Supplementary note: antibody replacements at a charged, strand-edged site on a DUF3077 domain protein

The target was a DUF3077 domain-containing protein from Pseudomonas, and the binder was an antibody Fv made of a heavy and a light variable domain. The chemical problem at this site is one of mixed character. Lysines, an arginine and glutamates lie close together on strands and a neighboring helix, so a charge that suits one target residue may repel the next. Between them lie small and greasy residues that offer little to hold except shape and hydrophobic surface. Everything reported here, structures and outcomes alike, was computed from predicted complexes judged at their interface, and nothing was measured.

Target sequence: MKLKTTGVATFACDTPKGKVELLRVMPGLAAEEVLQDVVKMLSCMTELTRRAMARPDDVEVLMRSGYYLNGMAKALVEDLLLGLHGESGATAH

Starting antibody, heavy then light chain: VH: EVQLVQSGAEVKKPGESLRISCKGSGYLSIGVKIEWVRQMPGKGLEWMGDIKLDDSAFNYSPSFQGHVTISADKSISTAYLQWSSLKASDTAMYYCARARQSKGPFFAYWGQGTLVTVSS VL: DIVMTQTPLSLPVTPGEPASISCKSSQSLTFEDPDLQGLTWYLQKPGQSPQLLIYWASNRESGVPDRFSGSGSGTDFTLKISRVEAEDVGVYYCQNTYSIRYTFGQGTKLEIK

A model of the two together, with the target as the first chain:
Amino acid sequence: MKLKTTGVATFACDTPKGKVELLRVMPGLAAEEVLQDVVKMLSCMTELTRRAMARPDDVEVLMRSGYYLNGMAKALVEDLLLGLHGESGATAH
Amino acid sequence: EVQLVQSGAEVKKPGESLRISCKGSGYLSIGVKIEWVRQMPGKGLEWMGDIKLDDSAFNYSPSFQGHVTISADKSISTAYLQWSSLKASDTAMYYCARARQSKGPFFAYWGQGTLVTVSS
Amino acid sequence: DIVMTQTPLSLPVTPGEPASISCKSSQSLTFEDPDLQGLTWYLQKPGQSPQLLIYWASNRESGVPDRFSGSGSGTDFTLKISRVEAEDVGVYYCQNTYSIRYTFGQGTKLEIK
């Protein structure tokens, strides 16, 4: 059985008023393709971090970009975990 | 099994504050969202907003933004709906609900409802 | 926000006869996978909390009798009850579960005449 995204997880951003849900994971995406995209996002975050260390004047914008990529990657992985665990995993508190 | 248990009915006067609760059980802690739904007397269902229990990320309906506060305490798996100053128009039944997280964002689990009556 | 419009708002039905409820959305509810339609149906029986009937437009929730069926795509959706029984009385709601702002239709009150 091929695992697919559920569409339940969301990407949330910090704002001055708190953490706000902004975007949602699309349901029905194949897990392998999603994980490949997550790997690409992690690779981008690695490069953004390297450039931030080398460019002190650009640190804020580079790290802010990494923040958004991290949030999106986290939401994708969370959504896949929800599909894997299902309701049967809910007994573990 | 997933259960949502809400706090009891409230009778309040205009201008008073109120916080009602929705306590969840029988679910994974990761990624759980609690949805709040209002039903005014004799009226239909209105989605108010939601909150993720693990990090308190929220999402409000534009109609309710600034009128109520949704919050959470993940240590006791509880979401809250709060008014700083109640109005008579806040008289309604308030439900909490939750998705069947392995299948999609549709509200598979509902609390029993909390009736809030605001009258002078 | 996506506006959900139900018709009729009131539906008196003779027991044993079929019933049909329409729900139209202001925007398409079709995901990238066209088999996924972000439309959900609920029933609220008198004095009870809402209960899930149909998810993804056409999937019956566990325990829902097979006389209930959902269909449609895009912006036009239908809930059908092949033979209405007394226990089917209540208010039926469609809901947008496509966006993260989960708007409901106005409700259709089904009652036995």
């Amino acid at each position: 059985m091929k695992l697919k995204t559920t569409g339940v997880a969301t990407f949330a951003c910090d704002t001055p008023k708190g953490k706000v849900e902004l975007l949602r994971v699309m349901p029905g995406l194949a897990a392998e393709e999603v994980l490949q995209d997550v790997v690409k996002m992690l690779s981008c975050m690695t490069e953004l971090t390297r450039r931030a260390m080398a460019r002190p004047d650009d640190v804020e914008v580079l790290m802010r970009s990494g923040y958004y990529l991290n949030g999106m990657a986290k939401a994708l992985v969370e959504d896949l975990l929800l599909g894997l665990h299902g309701e049967s995993g809910a007994t573990a508190h | 099994e997933v259960q949502l248990v809400q706090s009891g009915a409230e009778v309040k006067k205009p201008g008073e504050s109120l916080r009602i609760s929705c306590k969840g059980s029988g679910y994974l802690s990761i990624g759980v969202k609690i949805e709040w739904v209002r039903q005014m007397p004799g009226k239909g269902l209105e989605w108010m907003g939601d909150i993720k229990l693990d990090d308190s990320a929220f999402n409000y309906s534009p109609s309710f933004q600034g009128h109520v506060t949704i919050s959470a305490d993940k240590s006791i798996s509880t979401a809250y709906l709060q008014w700083s100053s109640l109005k008579a128009s806040d008289t309604a039944m308030y439900y909490c609900a939750r998705a069947r997280q392995s299948k999609g964002p549709f509200f598979a689990y509902w609390g029993q409802g909390t009736l809030v009556t605001v009258s002078s | 926000d996506i506006v959900m419009t139900q018709t009729p708002l009131s539906l008196p039905v003779t027991p044993g006869e079929p019933a049909s409820i329409s729900c139209k959305s202001s925007q398409s509810l079709t995901f990238e996978d066209p088999d996924l339609q972000g439309l959900t149906w609920y029933l609220q029986k008198p004095g009870q909390s809402p209960q899930l009937l149909i998810y993804w437009a056409s999937n019956r929730e566990s325990g829902v009798p097979d006389r209930f069926s959902g269909s449609g795509s895009g912006t036009d959706f239908t809930l059908k009850i092949s033979r209405v029984e007394a226990e089917d009385v209540g208010v039926y709601y469609c809901q947008n579960t496509y966006s993260i702002r989960y708007t409901f239709g106005q409700g259709t009150k089904l009652e036995i005449k």

Residues are numbered sequentially along each chain shown, not by an antibody scheme. The prefixes H: and L: mark the binder's heavy and light chains; residues without a prefix belong to the target. In the starting model, the second heavy-chain loop (CDR-H2) lay along the strand residues T10 and K17 to E21, and near K74 and E78 on a helix. The third heavy-chain loop (CDR-H3) faced L82, G86, E87 and R24, while the light chain covered M26, P27 and R24. In each round, replacements were made on the parent, meaning the best design so far.

The first round tested H:R98L + H:S102K, both in CDR-H3. With these replacements, the overall complex was predicted to be more loosely bound, and the parent was kept. In the parent, H:R98 formed a salt bridge with E87 and H:S102 rested against G86; neither new side chain could be placed reliably. Leucine has no charge to offer E87, which may explain part of the loss, but the two replacements were not separated.

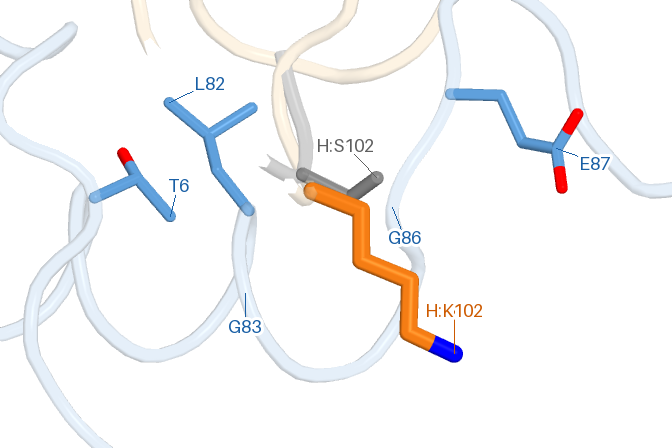
Close-up of H:S102K with target residues T6, L82, G83, G86 and E87; the old side chain is gray, the new one orange and the target's residues blue. Each close-up shows one of several predicted models, with close polar atoms joined by dashes; the description keeps to bonds found in a majority of the models.

The next round combined H:D55Y in CDR-H2 with H:Q101A in CDR-H3. H:D55Y + H:Q101A against the parent, in predicted binding: advantage to the parent, which stayed in place. H:D55 had lain against K19 and H:Q101 against L82, and the model gave no dependable position for either new residue. Tyrosine removes a negative charge beside a lysine, and alanine leaves less side chain to cover L82; either change could have contributed.

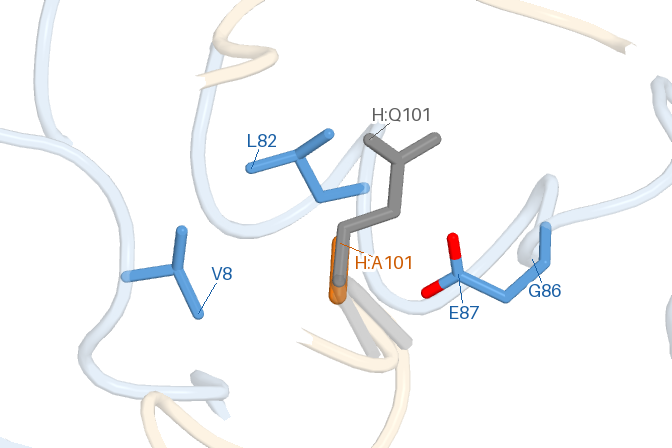
Close-up of H:Q101A with target residues V8, L82, G86 and E87.

H:D55E was then tried alone. The predicted outcome for engagement of the target was an improvement, and H:D55E was carried into the new parent. The aspartate had only touched K19, whereas the glutamate still did so and also formed salt bridges with K19 and K74, despite sitting near the like-charged E78. The longer acid probably reached the two lysines better. Elsewhere, the backbone of H:S102 gained a hydrogen bond to E87 and L:D33 a salt bridge with K4, while H:K52 lost its packing against E21.

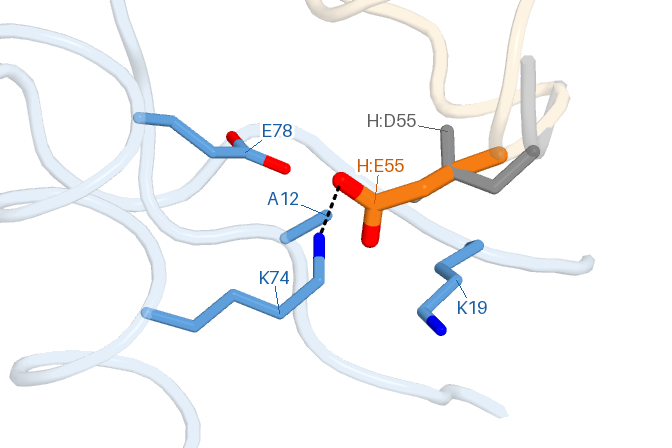
Close-up of H:D55E with target residues A12, K19, K74 and E78.

H:A57Q + H:G104A enlarged two small residues, one in CDR-H2 and one in CDR-H3. With them, this binder was predicted to grip the target much worse, and the parent was retained. H:A57 had nestled against K19, and H:G104 had made only slight contact with T6 and V8. Neither replacement could be positioned with confidence. Added bulk at one or both sites may have been poorly accommodated, but this round could not say which.

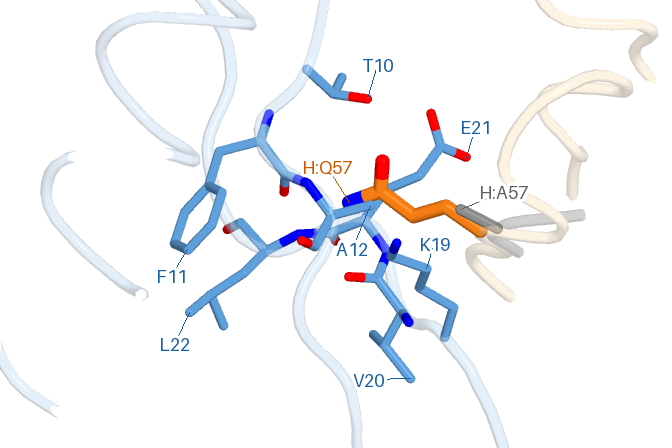
Close-up of H:A57Q, laid onto the earlier design's pose, with target residues T10, F11, A12, K19, V20, E21 and L22.

H:A57N tested the first of those positions by itself. Its effect on predicted target engagement was a large reduction relative to the parent, which again went forward unchanged. The alanine's contact with K19 gave way to an asparagine with no trustworthy placement. Asparagine is larger and more polar than alanine, and this spot beside the strand probably suits neither property. The result showed that a replacement at H:57 alone can be very costly, though it did not clear H:G104A of blame.

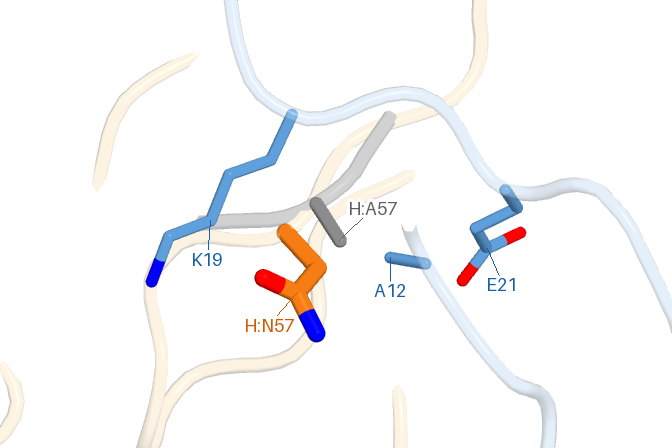
Close-up of H:A57N with target residues A12, K19 and E21.

H:S102N + H:P105L returned to CDR-H3. Binding was predicted to weaken, and neither replacement was kept. H:S102 had touched G86 and bonded to E87 through its backbone; asparagine kept that hydrogen bond but moved its packing to G83. H:P105 had rested on V8, and leucine lay against R24 instead. The backbone of L:T97 even gained a hydrogen bond to R24. These contacts were rearranged more than lost, so they do not clearly explain the result.

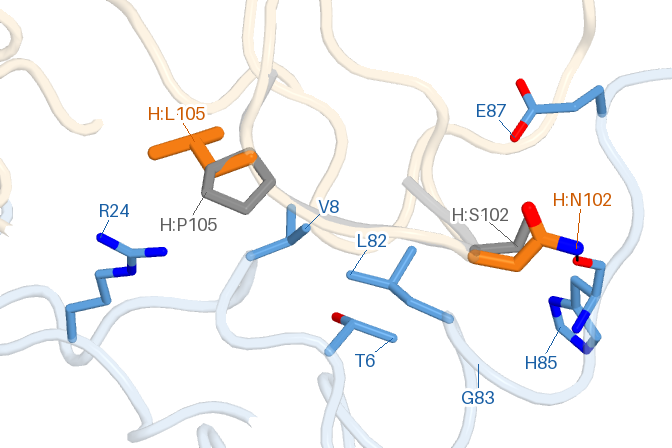
Close-up of H:S102N and H:P105L with target residues T6, V8, R24, L82, G83, H85 and E87.

L:F31G removed an aromatic side chain from the first light-chain loop (CDR-L1). With this replacement, the overall complex was predicted to be more loosely bound, so L:F31 remained. The phenylalanine had covered M26 and P27, while glycine kept only a slight touch on M26. Losing that hydrophobic surface is the likely reason. New packing by L:E32 on L29, and by L:I100 on E21 and L23, evidently did not compensate.

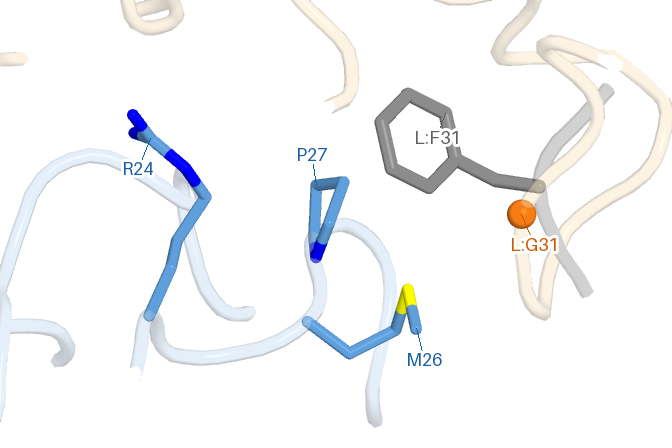
Close-up of L:F31G with target residues R24, M26 and P27.

H:E55D + L:Y98K paired a shorter acid in CDR-H2 with a lysine in the third light-chain loop (CDR-L3). Against the parent, in predicted binding: advantage to the parent, which was kept. H:D55 still lay against K19 but lost the salt bridges with K19 and K74. The backbone hydrogen bond from L:98 to R24 survived the change of side chain. H:K52 regained packing on E21 but lost its side-chain hydrogen bond to the backbone of T10, and L:D33 lost its salt bridge with K4. The shorter acid's weaker hold on the lysines is a plausible cause, but L:Y98K may also have contributed.

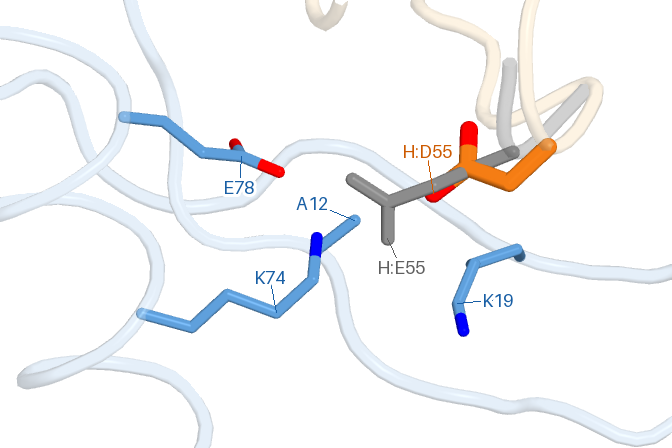
Close-up of H:E55D with target residues A12, K19, K74 and E78.

H:P105F + L:S99R placed two larger side chains near V8 and R24. The predicted outcome for engagement of the target was a large loss, and the parent stood. H:P105 had packed against V8, and L:S99 had only brushed R24; neither new residue had a reliable pose. An arginine brought near R24 could be repelled by its like charge, and phenylalanine is much bulkier than proline. The two effects could not be told apart.

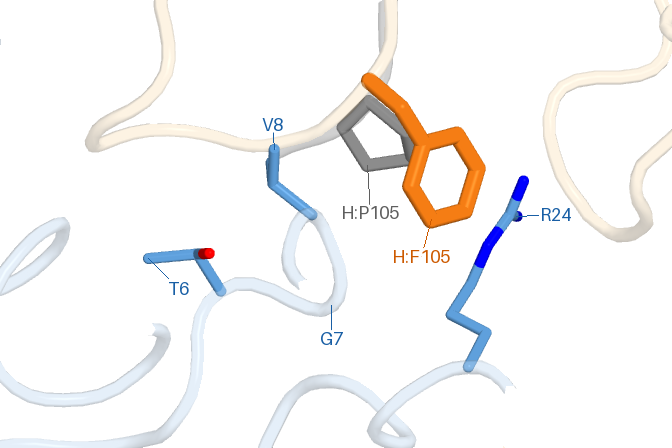
Close-up of H:P105F with target residues T6, G7, V8 and R24.

H:F58H changed an aromatic residue at the center of the CDR-H2 contact. With it, this binder was predicted to grip the target about the same, and H:F58 was kept. The phenylalanine had lain across K17, G18, K19 and V20, with backbone-to-backbone hydrogen bonds to K19 and E21. Histidine lost the packing but kept those bonds, and its side chain added one to the backbone of K19. That polar contact may have offset the lost surface. H:E55 and H:A57 also came to rest on A12.

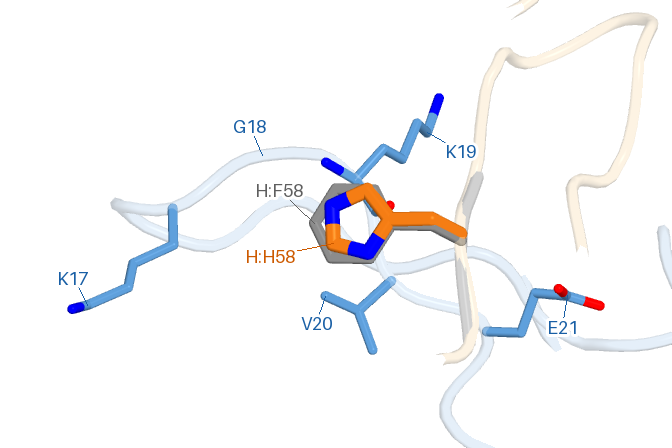
Close-up of H:F58H with target residues K17, G18, K19, V20 and E21.

H:Y109F removed a single hydroxyl group near the end of CDR-H3. Its effect on predicted target engagement was comparable to the parent, which was not replaced. Both residues packed against E87. The aromatic ring, present in each, probably supplies most of what this position contributes.

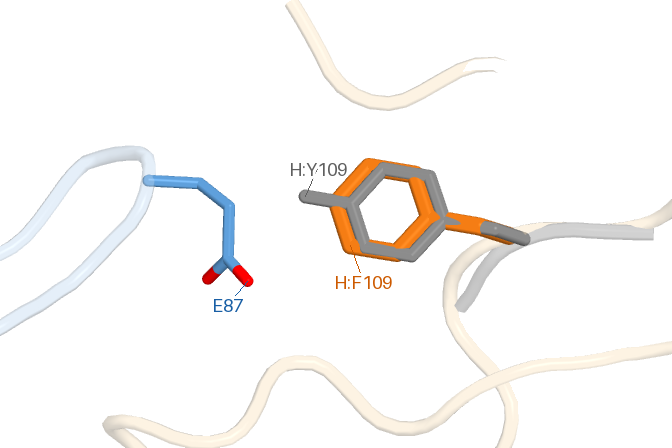
Close-up of H:Y109F with target residue E87.

H:Y27W exchanged one aromatic residue for a larger one in the first heavy-chain loop (CDR-H1). Binding was predicted to hold steady, and the tyrosine stayed. Neither residue made a lasting contact with the target, which fits the small effect. The only gain noted was L:F31 packing on R24.

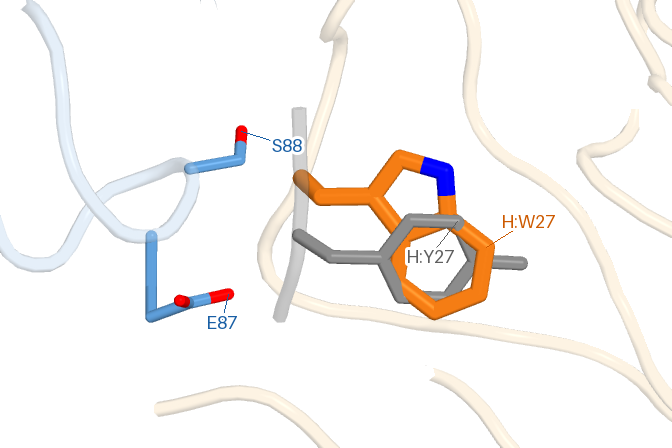
Close-up of H:Y27W with target residues E87 and S88.

H:S102F + L:I100Y put aromatic side chains into both third loops. With them, the overall complex was predicted to be more loosely bound, and the parent was kept. H:F102 spread over G83, G86 and E87 but lost the backbone hydrogen bond to E87, while L:Y100 lay on R24 as the isoleucine had. H:P105 lost its contact with V8, and H:A57 gained one with A12. The missing hydrogen bond may have mattered, but it cannot be the whole account of H:102, because the pair containing H:S102N kept it and also fell behind.

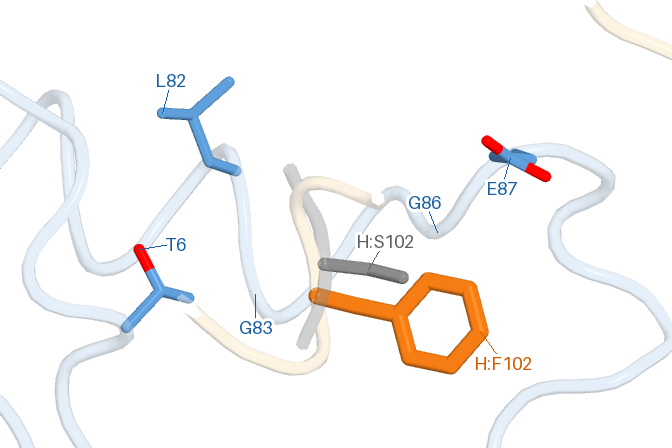
Close-up of H:S102F with target residues T6, L82, G83, G86 and E87.

H:L28Y + H:K52R altered CDR-H1 and CDR-H2 together. Against the parent, in predicted binding: advantage to the variant, and both replacements entered the new parent. Residue H:28 had no steady contact before or after. H:R52 kept the lysine's side-chain hydrogen bond to the backbone of T10 and its salt bridge with E78, stayed near the like-charged K74, and added packing on E21. H:E55 and H:A57 also reached A12. Arginine's larger charged group may serve better between two glutamates, although the pair was never split.

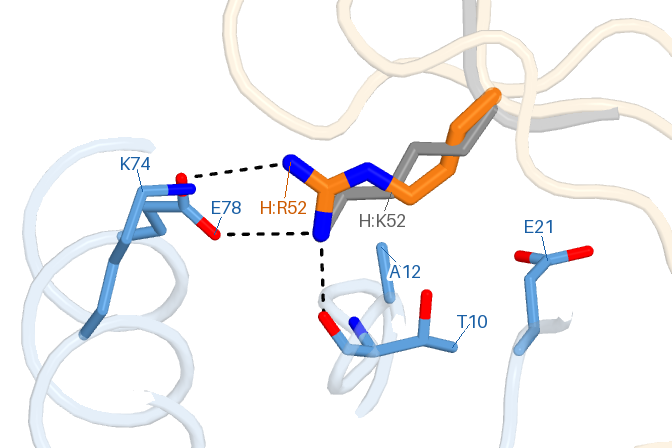
Close-up of H:K52R with target residues T10, A12, E21, K74 and E78.

L:E32P + L:I100M changed two light-chain loops. The predicted outcome for engagement of the target was an improvement, and both replacements were carried forward. L:E32 had made no steady contact, whereas proline packed against M26. L:I100 had only grazed E21 and R24, whereas methionine lay against E21, L23 and R24. More nonpolar contact around M26 and L23 is the likely benefit, with the credit shared between the two. H:E55 lost its packing on K19 but kept its salt bridge there.

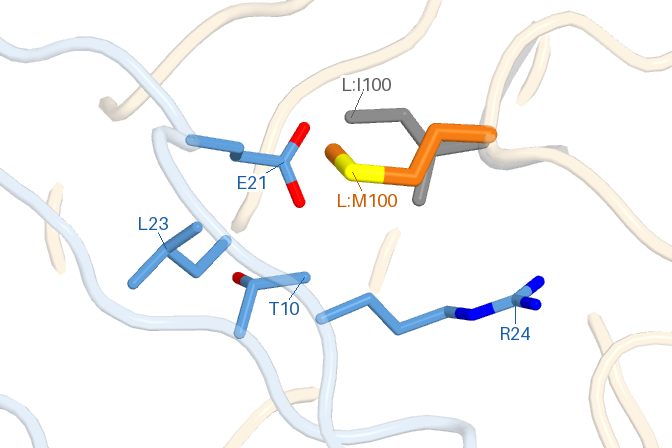
Close-up of L:I100M with target residues T10, E21, L23 and R24.

H:R52K + H:E55D shortened one acid and exchanged arginine for lysine in CDR-H2. With them, this binder was predicted to grip the target worse, and the parent held. H:K52 kept its hydrogen bond to the backbone of T10 and its contact with E21, but not the salt bridge with E78. H:D55 touched K19 without the salt bridges to K19 and K74. H:A57 also lost its contacts with A12 and V20, while H:Y28 gained one with G89. Fewer charge pairings probably account for the result, with the two contributions unseparated.

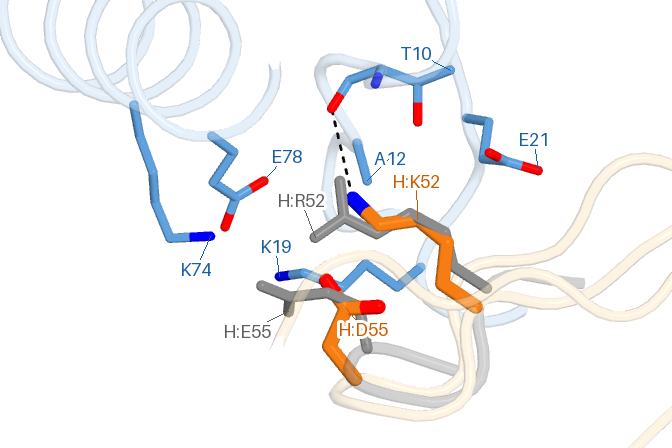
Close-up of H:R52K and H:E55D with target residues T10, A12, K19, E21, K74 and E78.

H:G104T added a side chain to the glycine in CDR-H3. Its effect on predicted target engagement was a large reduction relative to the parent, so the glycine was kept. Threonine gained a backbone-to-backbone hydrogen bond with T6 and packing on P27. H:K33, H:Q101 and H:P105 gained packing on E21, E87 and R24 respectively, while H:S102 lost its hydrogen bonds to E87. The added size may have disturbed the loop, but the contacts alone do not explain so large a drop.

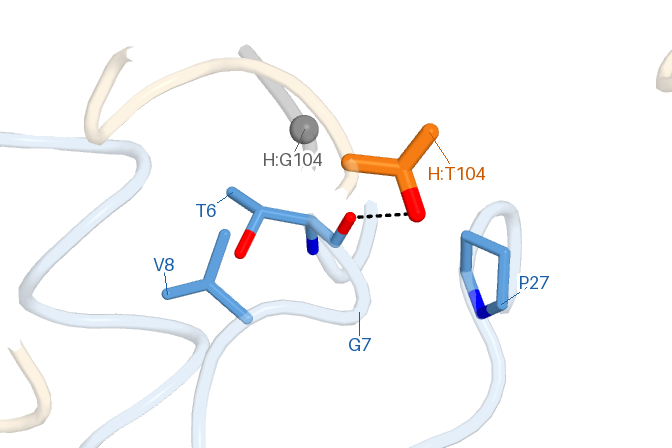
Close-up of H:G104T with target residues T6, G7, V8 and P27.

The best design overall was therefore the parent left after the final round. It differed from the start by H:L28Y, H:K52R, H:D55E, L:E32P and L:I100M. It was predicted to bind far better than the starting antibody, with moderate confidence in its modelled interface.

Final antibody, heavy then light chain: VH: EVQLVQSGAEVKKPGESLRISCKGSGYYSIGVKIEWVRQMPGKGLEWMGDIRLDESAFNYSPSFQGHVTISADKSISTAYLQWSSLKASDTAMYYCARARQSKGPFFAYWGQGTLVTVSS VL: DIVMTQTPLSLPVTPGEPASISCKSSQSLTFPDPDLQGLTWYLQKPGQSPQLLIYWASNRESGVPDRFSGSGSGTDFTLKISRVEAEDVGVYYCQNTYSMRYTFGQGTKLEIK

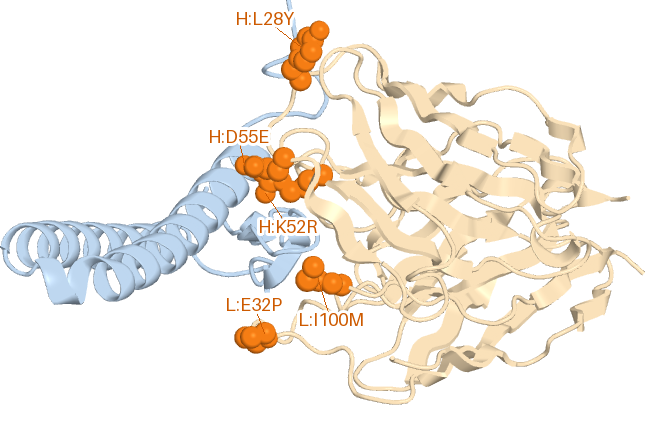
The whole final complex, with the target pale blue, the binder pale orange and the side chains that differ from the start shown as orange spheres.

Taken together, the predictions favor a binder that matches the charges of this target in CDR-H2 and covers its nonpolar patch with the light chain. The clearest single lesson is glutamate at H:55, where it can pair with K19 and K74; aspartate fared worse whenever it was compared, though twice in company. At H:52 a long, positively charged side chain suits T10, E21 and E78, and arginine looks preferable to lysine, with the doubt that it was always tested in pairs. H:57 should stay a small alanine, and H:104 a glycine, since a lone replacement at each was predicted to be very costly.

The predictions also favor an aromatic residue at L:31 to cover M26 and P27. Proline at L:32 and methionine at L:100 appear to extend that nonpolar contact, but only their joint effect is known. Some positions are more forgiving: H:58 accepted phenylalanine or histidine, H:109 tyrosine or phenylalanine, and H:27 tyrosine or tryptophan.

In CDR-H3, serine at H:102 and proline at H:105 are the safer choices, because every pair that changed either one lost ground, though no test isolated them. Keeping arginine at H:98, opposite E87, and glutamine at H:101, beside L82, is reasonable on the same cautious footing. What to avoid is bulk at the small heavy-chain positions, loss of the acid facing K19 and K74, and, more tentatively, extra positive charge beside R24.